# Reading a Minibinder's Interface on a Flavobacterial Response Regulator

The target is a response regulator transcription factor from Flavobacteriaceae, possibly one domain of it. The binder is a 79-residue minibinder.

Target sequence: MDKRIFKIIIADDNRFFADALRDFLNKKKSFDVLATCNTIDDTIKQTNSTNFDLLILDLSFRGVRSLDFIKQIRPEKSKFKIVCLTSYNNKIIKNEAIKNGVDHFLGKDDSIENFPALIKTILTSDIKIHNAIQPQLSSCELTARQIDIIKACFIFSTEKEIADSLGISINTLKTHKQNLFTKTSTKNNIQLIKFGIKEGIIVV

Starting binder: DDDDDLKELIRIFKKLMKKFSKMFSKDTVSDEGLKELKKLAKKLEKLLKNIDDPASFEAKRQFRSIRFLFWLLQDFRKQ

A model of the two together, with the target as the first chain:
């Protein structure tokens, strides 16, 4: 088992980062990076047509979020593991990733000693690794409905459009947003959208 | 201004990422190469502090990718 060569796909919209990570991993005897993917479409194509062990997956892909496509990336019968390796190292995104079926969550700004050994541990055991949240990003917890409200504020221009998209009344939306403003320390839709972009709820 | 700083920031990002890829494809990393990487990363960090708009969120996100590569480089050099 420890002499096995693990096959990896890297998906990150930063082509240069993906290439550097590939070159690093390929110097190790235990790994073979089969592909680097820089778009969600290429990632879906590769993961559905290739037999491999691990997808290293970034969150942001030029205006789209990989977390919104996990079921397409990994159909139910797939056996590979997904490690989210992302700059959005916060509790909100970590909880969303786990809820969407990501197996492990790692921040790019985490202090990770011996990354190859960590990857081997993930691949050879049932241990789930979720790095501790660093305090430089927000640590608030949001419900799925609250996340949907933040996304809708970015997509739609009016309170009526936002409420309609969520299937609620304007008065109900106002109540939800009051709770959101308190949790996020924001005062209006513009600040809430900026919070969403900062945390990775919205990618532009 | 912020637009000129953003262009310089992108240029330094690309240069850093290419240098990391080149260093990882080789068997060794020279002290001169490491010194140059650290100098570029310091310049990049200084530029990031001068930018305070939504574009800075993307730039700061990309800087975390560079920090991750420095962690990998430290591991690579311990061999």
């Amino acid at each position: 088992m420890d002499k096995r060569i693990f096959k990896i796909i890297i998906a990150d919209d930063n082509r240069f980062f993906a290439d550097a990570l590939r070159d690093f991993l390929n110097k190790k005897k235990s790994f073979d990076v089969l592909a680097t993917c820089n778009t969600i479409d290429d990632t879906i194509k590769q993961t559905n047509s290739t037999n491999f062990d691990l997808l290293i997956l970034d969150l942001s892909f030029r205006g789209v979020r990989s977390l919104d496509f996990i079921k397409q990336i990994r159909p139910e019968k797939s056996k590979f593991k997904i490690v989210c390796l992302t700059s959005y190292n916060n509790k909100i995104i970590k909880n969303e990733a786990i809820k969407n079926g990501v197996d492990h969550f790692l921040g790019k700004d985490d202090s990770i000693e011996n990354f190859p050994a960590l990857i081997k541990t993930i691949l050879t055991s049932d241990i789930k690794i979720h790095n501790a949240i660093q305090p430089q990003l927000s640590s608030c917890e949001l419900t799925a409905r609250q996340i949907d409200i933040i996304k809708a504020c970015f997509i739609f221009s009016t309170e009526k459009e936002i409420a309609d998209s969520l299937g609620i009344s304007i008065n109900t939306l106002k109540t939800h947003k009051q709770n959101l403003f308190t949790k996020t320390s924001t005062k209006n839709n513009i600040q809430l959208i900026k919070f969403g972009i900062k945390e990775g709820i919205i990618v532009v | 201004d912020d637009d000129d700083d953003l262009k310089e920031l992108i240029r330094i990002f690309k240069k850093l990422m290419k240098k990391f890829s080149k260093m990882f494809s080789k068997d060794t990393v020279s002290d001169e190469g490491l010194k140059e990487l650290k100098k570029l990363a310091k310049k990049l960090e200084k530029l990031l502090k001068n930018i305070d708009d939504p574009a800075s969120f993307e730039a700061k996100r990309q800087f975390r990718s560079i920090r991750f590569l420095f962690w990998l480089l430290q591991d690579f050099r311990k061999q």

Every structure and binding effect here is computed; none has been tested in the lab.

The target site combines a helix carrying F16, F17, A20, D23 and F24, the loops around S87–Y88 and K108–N114, F115 just beyond them, and a distant helical patch at K194 and K198. The binder meets it with helices 1 and 3. Its F24, F68, L69, L72 and F76 supply greasy contacts, while S21, R61, Q62, R64 and S65 add polar ones.

Each variant is compared with the parent, the best design so far, and replaces it only if predicted to bind better.

## F24Y, R61Y and L72H

In the parent, binder F24 packs against target A20, D23 and F24. R61 forms salt bridges with D13 and D58 and contacts S87 and Y88. L72 sits against F24 and F115.

Weaker or stronger: the binder with F24Y, R61Y and L72H?

Result: Weaker, by a large predicted margin, so the parent stays. The model settles on no reliable pose, so the new contacts can't be read. One possible reason is that L72H puts a more polar side chain between two target phenylalanines.

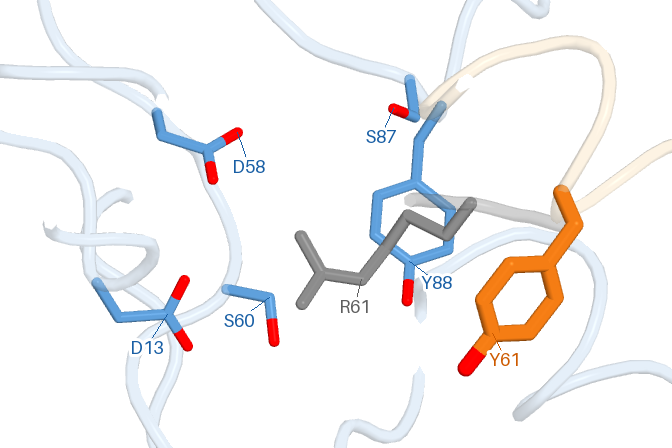
Close-up of R61Y laid onto the parent's pose, with the old side chain gray, the new one orange, and target residues D13, D58, S60, S87 and Y88 blue. The close-ups each come from a single predicted structure, whose polar contacts are dashed; some don't hold up in repeat predictions, and the text doesn't count them.

## S21N, F24Y and F68L

S21 packs on target A20 and hydrogen-bonds to D23. F24 covers A20, D23 and F24. F68 reaches F17, L85, K108 and F115.

Should I expect S21N, F24Y and F68L to boost binding?

Result: No, expect a large decline, according to the prediction. The parent is kept. Again the pose is too uncertain to interpret. F68L may contribute, since leucine is smaller than phenylalanine and lacks its aromatic ring.

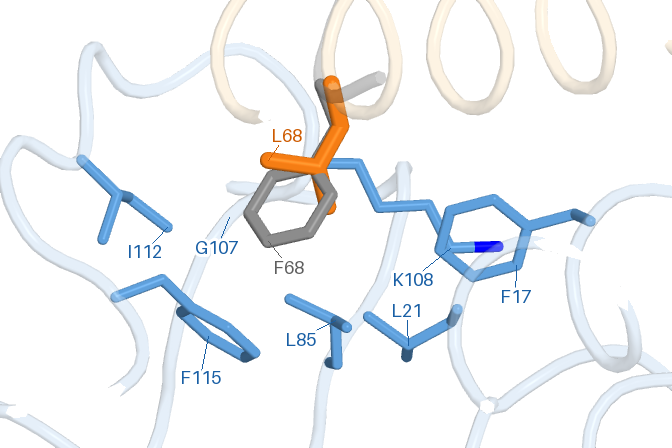
Close-up of F68L with target residues F17, L21, L85, G107, K108, I112 and F115.

## S65N, L72R and D75P

S65 packs on target F17 and hydrogen-bonds to K108. L72 rests against F24 and F115. D75, near the end of helix 3, makes only slight contact with N114.

Statement: S65N, L72R and D75P would impair recognition of the target. True?

Result: True, recognition is predicted to be badly impaired, and the parent is unchanged. No dependable pose emerges. L72R is a plausible contributor, because it brings a charge to a greasy contact.

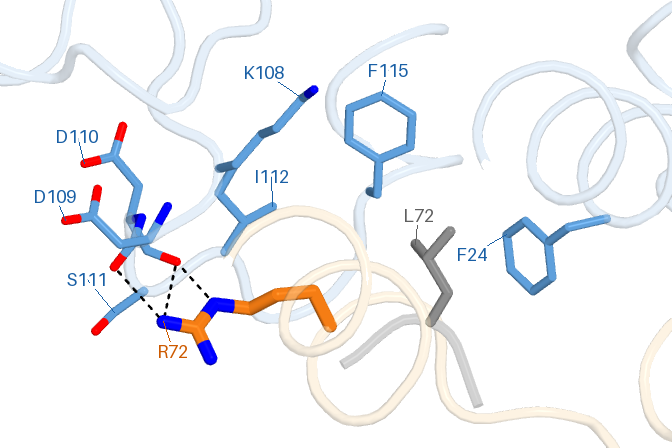
Close-up of L72R with target residues F24, K108, D109, D110, S111, I112 and F115.

## R67Y, L69V and L72Q

R67 only grazes target D109. L69 packs on F17 and A20, and L72 on F24 and F115.

True or false: R67Y, L69V and L72Q make the binder a weaker binder of the target.

Result: True, it is predicted to become weaker, and the parent holds. Y67 grazes D110 instead, and V69 keeps both of its contacts. Q72 also keeps its packing and adds hydrogen bonds to the backbone of I112 and F115. Elsewhere, P54 gains K194, but W71 loses S111 and R64 loses its salt bridge with D109. That lost charge pairing may outweigh the gains.

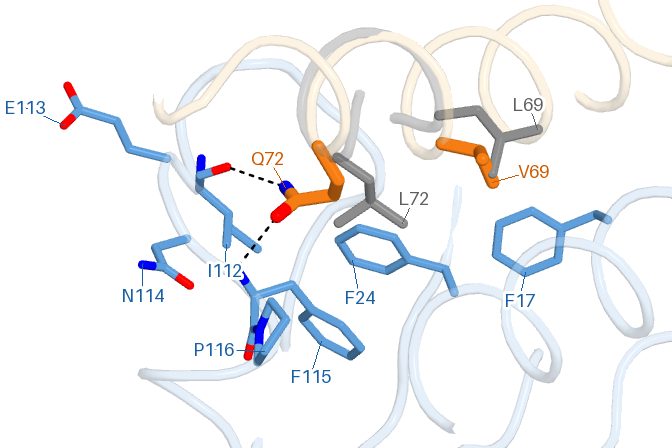
Close-up of L72Q and L69V with target residues F17, F24, I112, E113, N114, F115 and P116.

## F24M, F68A and L72F

F24 packs on target A20, D23 and F24; F68 on F17, L85, K108 and F115; L72 on F24 and F115.

Should F24M, F68A and L72F be considered a gain-of-binding variant?

Result: No, it is predicted to lose binding, so the parent remains. M24 lets go of A20, and A68 keeps only K108. F72 adds F17 and L21, while F20 and F57 also pick up contacts. R64, however, loses D109. Alanine is probably too small to replace what F68 was doing.

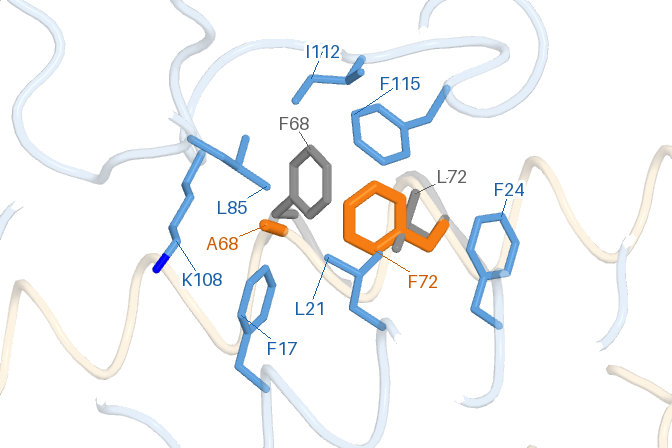
Close-up of F68A and L72F with target residues F17, L21, F24, L85, K108, I112 and F115.

## F24V, F68K and D75M

F24 covers target A20, D23 and F24, F68 spans F17, L85, K108 and F115, and D75 brushes N114.

Weaker or stronger: the binder with F24V, F68K and D75M?

Result: Weaker, and the predicted drop is large. The parent stays in place. The modelled pose is not trustworthy enough to assign contacts. F68K likely hurts, as it swaps an aromatic ring for a positive charge near the target's own K108.

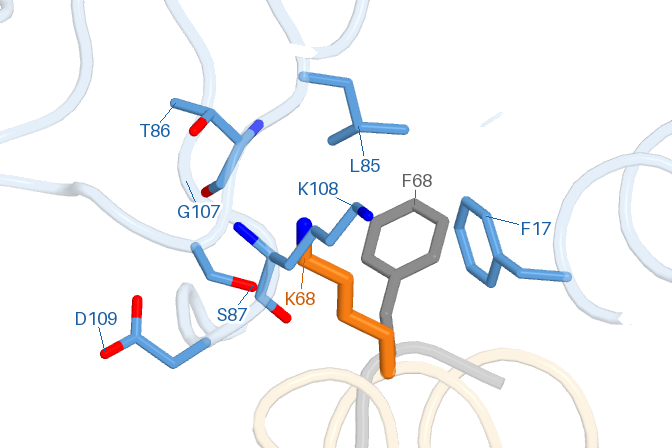
Close-up of F68K laid onto the parent's pose, with target residues F17, L85, T86, S87, G107, K108 and D109.

## K26V, R61E and S65D

K26 slightly touches target K27. R61 pairs with D13 and D58 and contacts S87 and Y88. S65 packs on F17 and hydrogen-bonds to K108.

Should I expect K26V, R61E and S65D to boost binding?

Result: No, expect a decline, on the model's estimate; the parent is retained. D65 gains a salt bridge with K108 and a hydrogen bond to N14, but sits near the like-charged D12. E61 merely skims S60, S87 and Y88, and V26 has no steady contact. The binder's D27 also loses its salt bridge with K27. R61E probably costs binding by placing a negative charge near D13 and D58.

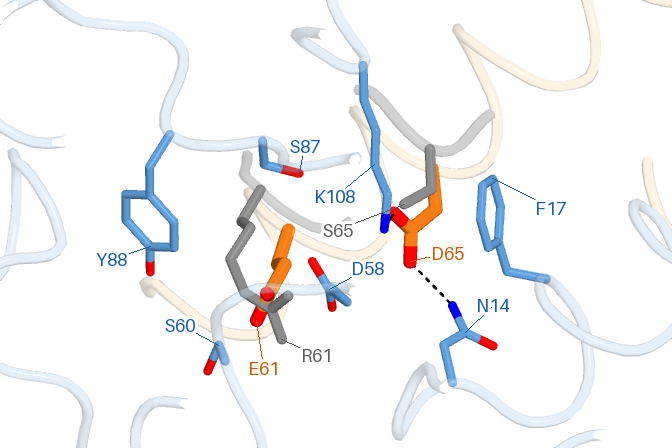
Close-up of R61E and S65D with target residues N14, F17, D58, S60, S87, Y88 and K108.

## S21K, R61P and W71K

S21 touches target A20 and hydrogen-bonds to D23. R61 pairs with D13 and D58 beside S87 and Y88. W71 packs on S111.

Statement: S21K, R61P and W71K would impair recognition of the target. True?

Result: True, recognition is predicted to be severely impaired. The parent carries on. The pose can't be relied on. R61P is a likely contributor, because proline tends to disrupt a helix when placed within it.

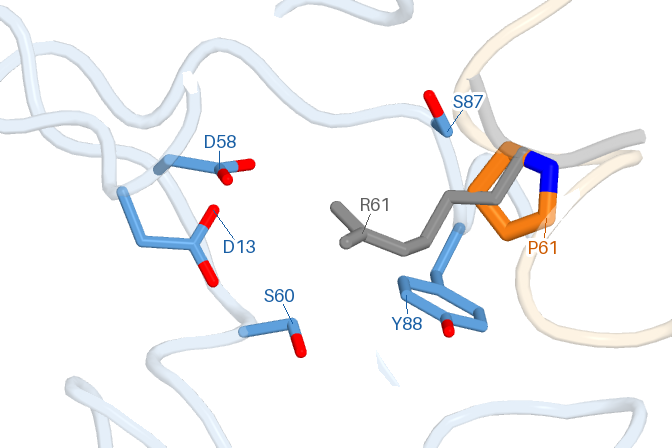
Close-up of R61P with target residues D13, D58, S60, S87 and Y88.

## F13L, S21K and W71Q

F13 has no steady target contact. S21 packs on target A20 and hydrogen-bonds to D23, and W71 packs on S111.

True or false: F13L, S21K and W71Q make the binder a weaker binder of the target.

Result: False; its predicted binding barely shifts, and the parent is not replaced. L13 remains without contact. K21 trades A20 and D23 for F16 and D19. Q71 gives up S111 but hydrogen-bonds to the backbone of D110 and I112. The gains and losses may simply balance.

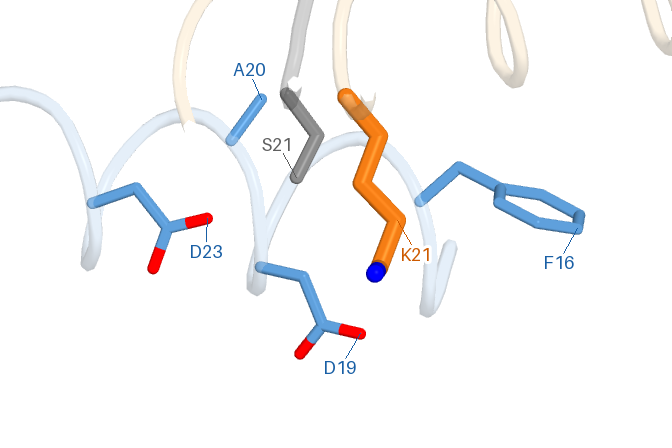
Close-up of S21K with target residues F16, D19, A20 and D23.

## F57V, Q62E and L72F

F57 packs on target I197 and K198. Q62 packs on and hydrogen-bonds to N14. L72 lies against F24 and F115.

Should F57V, Q62E and L72F be considered a gain-of-binding variant?

Result: No, it is predicted to lose binding, leaving the parent as it was. V57 leaves I197 and K198 for Y88. E62 keeps its hydrogen bond but not its packing. F72 adds L21, and L69 gains F16. The smaller V57 may cost more than these additions return.

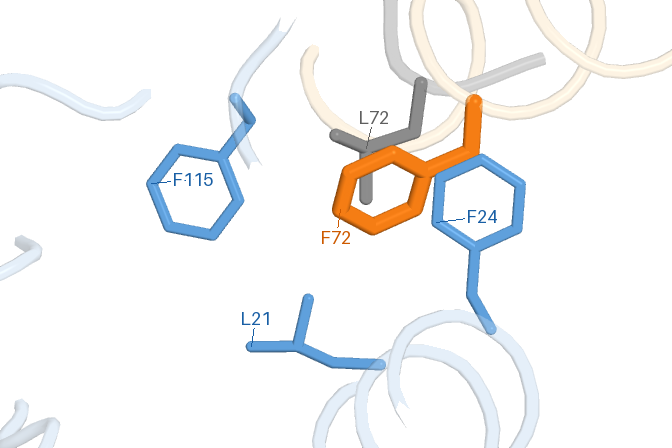
Close-up of L72F with target residues L21, F24 and F115.

## F24Y, S65A and F68D

F24 packs on target A20, D23 and F24. S65 contacts F17 and hydrogen-bonds to K108, and F68 reaches F17, L85, K108 and F115.

Weaker or stronger: the binder with F24Y, S65A and F68D?

Result: Weaker, with a large predicted loss; the parent persists. No contacts can be assigned with confidence. F68D is a plausible cause, since it puts a charge where an aromatic ring met greasy residues.

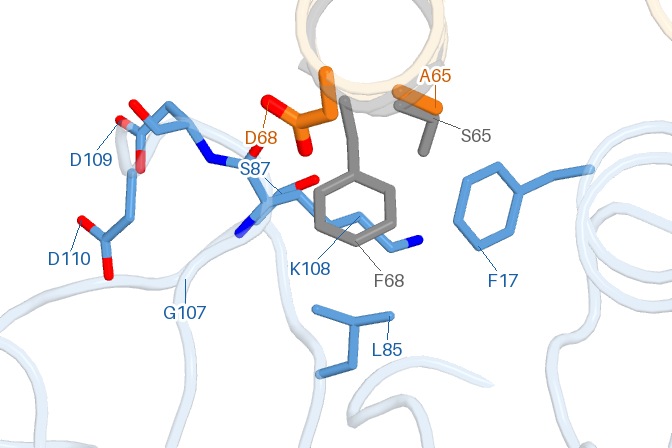
Close-up of F68D and S65A laid onto the parent's pose, with target residues F17, L85, S87, G107, K108, D109 and D110.

## K14Q, R61M and F68L

K14 lightly touches target F16. R61 pairs with D13 and D58 and contacts S87 and Y88. F68 packs on F17, L85, K108 and F115.

Should I expect K14Q, R61M and F68L to boost binding?

Result: No, expect a large decline, if the prediction holds. The parent stands. The modelled interface is too unsure to read. The loss of an aromatic ring through F68L may again matter, though three edits changed together.

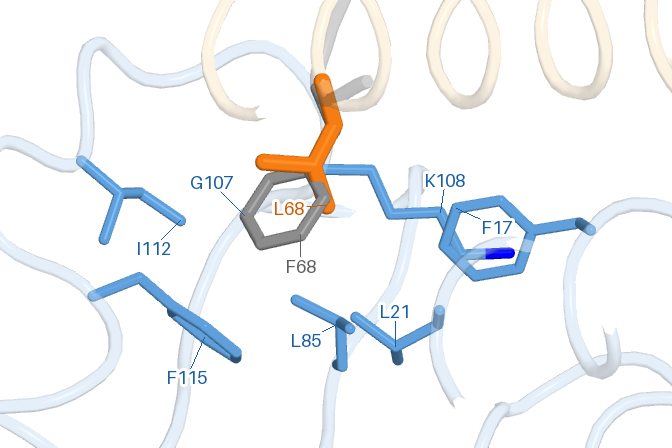
Close-up of F68L with target residues F17, L21, L85, G107, K108, I112 and F115.

## F57Y, S65T and W71Q

F57 packs on target I197 and K198. S65 packs on F17 and hydrogen-bonds to K108. W71 packs on S111.

Statement: F57Y, S65T and W71Q would impair recognition of the target. True?

Result: Not true; recognition is predicted to improve, and this variant becomes the parent. Y57 keeps K198, and T65 keeps both of S65's contacts. Q71 hydrogen-bonds to the backbone of D110 and I112. R61 loses its salt bridges with D13 and D58 but gains a hydrogen bond to Y88, and D75 now packs on F24. The polar Q71 may suit the exposed backbone here, but the edits' shares can't be separated.

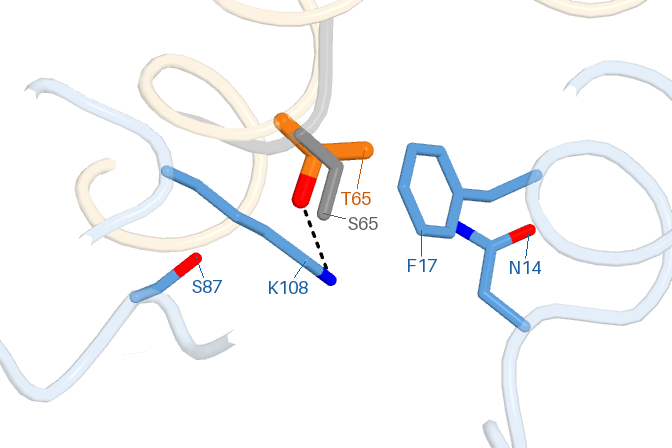
Close-up of S65T with target residues N14, F17, S87 and K108.

## D52W, F68V and Q71T

D52 has no steady contact. F68 packs on target F17, L85, K108 and F115, and Q71 hydrogen-bonds to the backbone of D110 and I112.

True or false: D52W, F68V and Q71T make the binder a weaker binder of the target.

Result: True, it is predicted to become much weaker, so the new parent stays. The model offers no firm pose. Valine is smaller than phenylalanine and not aromatic, so F68V probably leaves part of that contact unfilled.

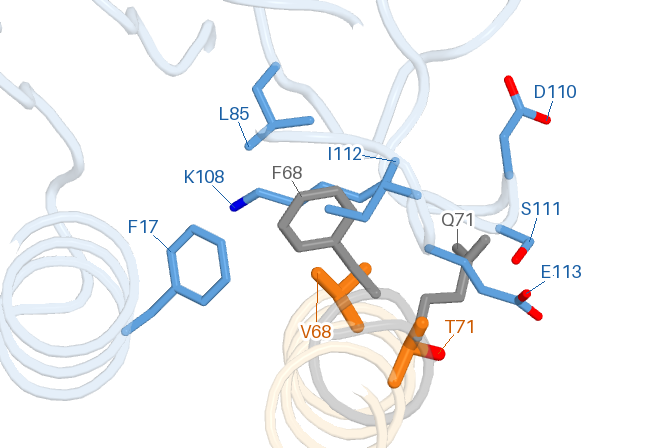
Close-up of F68V and Q71T with target residues F17, L85, K108, D110, S111, I112 and E113.

## R61I, D75Y and F76L

R61 packs on target S87 and Y88, hydrogen-bonds to Y88, and makes a backbone hydrogen bond to S87. D75 packs on F24 and forms a salt bridge with K28. F76 packs on F24 and K27.

Should R61I, D75Y and F76L be considered a gain-of-binding variant?

Result: Yes, it is predicted to gain binding by a large margin, and it becomes the parent. I61 keeps the packing and the backbone hydrogen bond, and L76 keeps both of its contacts. Y75 packs on F24, N114 and P116 and hydrogen-bonds to K28. Q62 loses its hydrogen bond to N14. The larger, aromatic Y75 likely helps, but no variant isolates it.

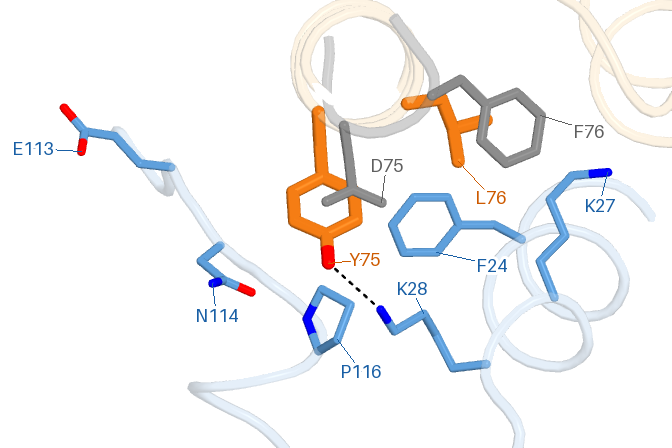
Close-up of D75Y and F76L with target residues F24, K27, K28, E113, N114 and P116.

## S21K, P54S and Y75D

S21 packs on target F16, and P54 on K194. Y75 covers F24, N114 and P116 and hydrogen-bonds to K28.

Weaker or stronger: the binder with S21K, P54S and Y75D?

Result: Weaker, and by a wide predicted margin; the parent is kept. K21 holds F16 and gains a salt bridge with D19. S54 loses K194. D75 keeps F24 and pairs with K28, but gives up N114 and P116. T65 also loses its hydrogen bond to K108. The smaller D75 probably explains part of the drop.

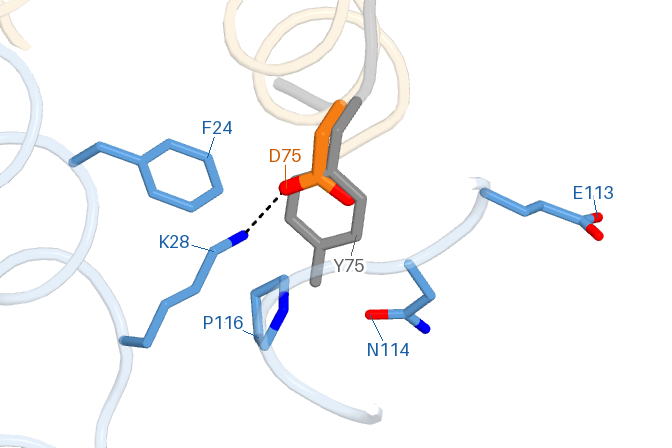
Close-up of Y75D with target residues F24, K28, E113, N114 and P116.

## S21K, P54S and L72I

S21 packs on target F16, P54 on K194, and L72 on F24 and F115.

Should I expect S21K, P54S and L72I to boost binding?

Result: No, expect a steep decline, as modelled. The parent remains. The pose is unreliable, so the contacts don't explain the size of the loss, especially as leucine and isoleucine are so alike.

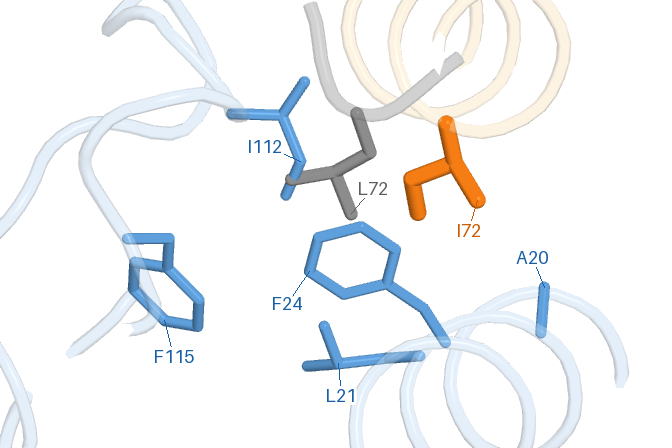
Close-up of L72I with target residues A20, L21, F24, I112 and F115.

## E58I, I61P and L72I

E58 makes slight contact with target S60, Y88 and V204. I61 packs on S87 and Y88 and makes a backbone hydrogen bond to S87. L72 packs on F24 and F115.

Statement: E58I, I61P and L72I would impair recognition of the target. True?

Result: True, recognition is predicted to be heavily impaired, and the parent is not displaced. No credible pose is found. Proline has no backbone NH to offer a helix, so I61P is a likely contributor.

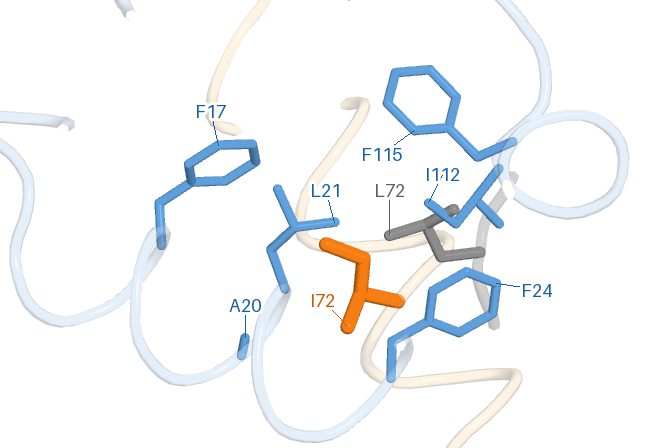
Close-up of L72I with target residues F17, A20, L21, F24, I112 and F115.

## The best design

The best predicted binder is the variant that introduced R61I, D75Y and F76L, on top of F57Y, S65T and W71Q.

Final binder: DDDDDLKELIRIFKKLMKKFSKMFSKDTVSDEGLKELKKLAKKLEKLLKNIDDPASYEAKIQFRTIRFLFQLLQYLRKQ

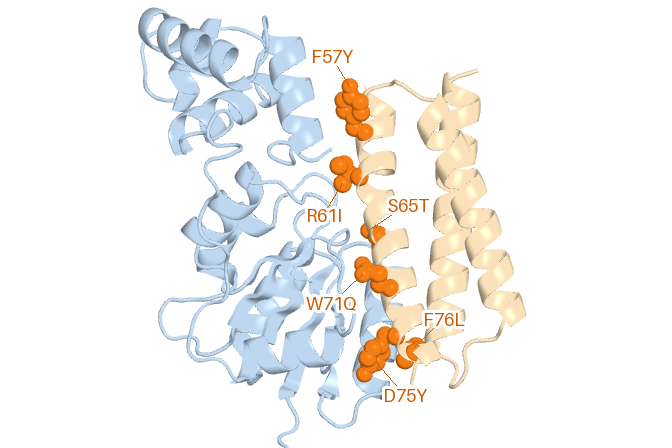
The whole final complex, with the target pale blue, the binder pale orange, and side chains that differ from the start shown as orange spheres.

## What this target wants from a binder

The predictions favor a greasy core on helix 3. Keep phenylalanine at 68, against target F17, L85, K108 and F115: every variant that replaced it, whether with a smaller or a charged residue, was predicted to be weaker. Keep leucine at 72, against F24 and F115. Polar, charged, aromatic and branched replacements all appeared in weaker variants, even when F72 gained contacts. F24 on helix 1 also looks worth keeping. Each of these edits had company, so the evidence is consistent rather than conclusive.

Around that core, the favored side chains are more varied. Position 75 suits a tyrosine that can reach F24, K28, N114 and P116. Position 71 suits glutamine, which hydrogen-bonds to the backbone of D110 and I112. Threonine at 65 serves F17 and K108, and R64 can pair with D109. Position 61 accepts isoleucine beside S87 and Y88, at least once the arginine's salt bridges are gone. At the edge, Y57 and P54 cover K198 and K194.

Avoid proline within helix 3 at 61, charge at 68 or 72, and a shrunken side chain at 68. S21K is less clear: it was neutral in one variant and part of large losses in others. Finally, don't simply count contacts, since several variants gained some and were still predicted to bind less well.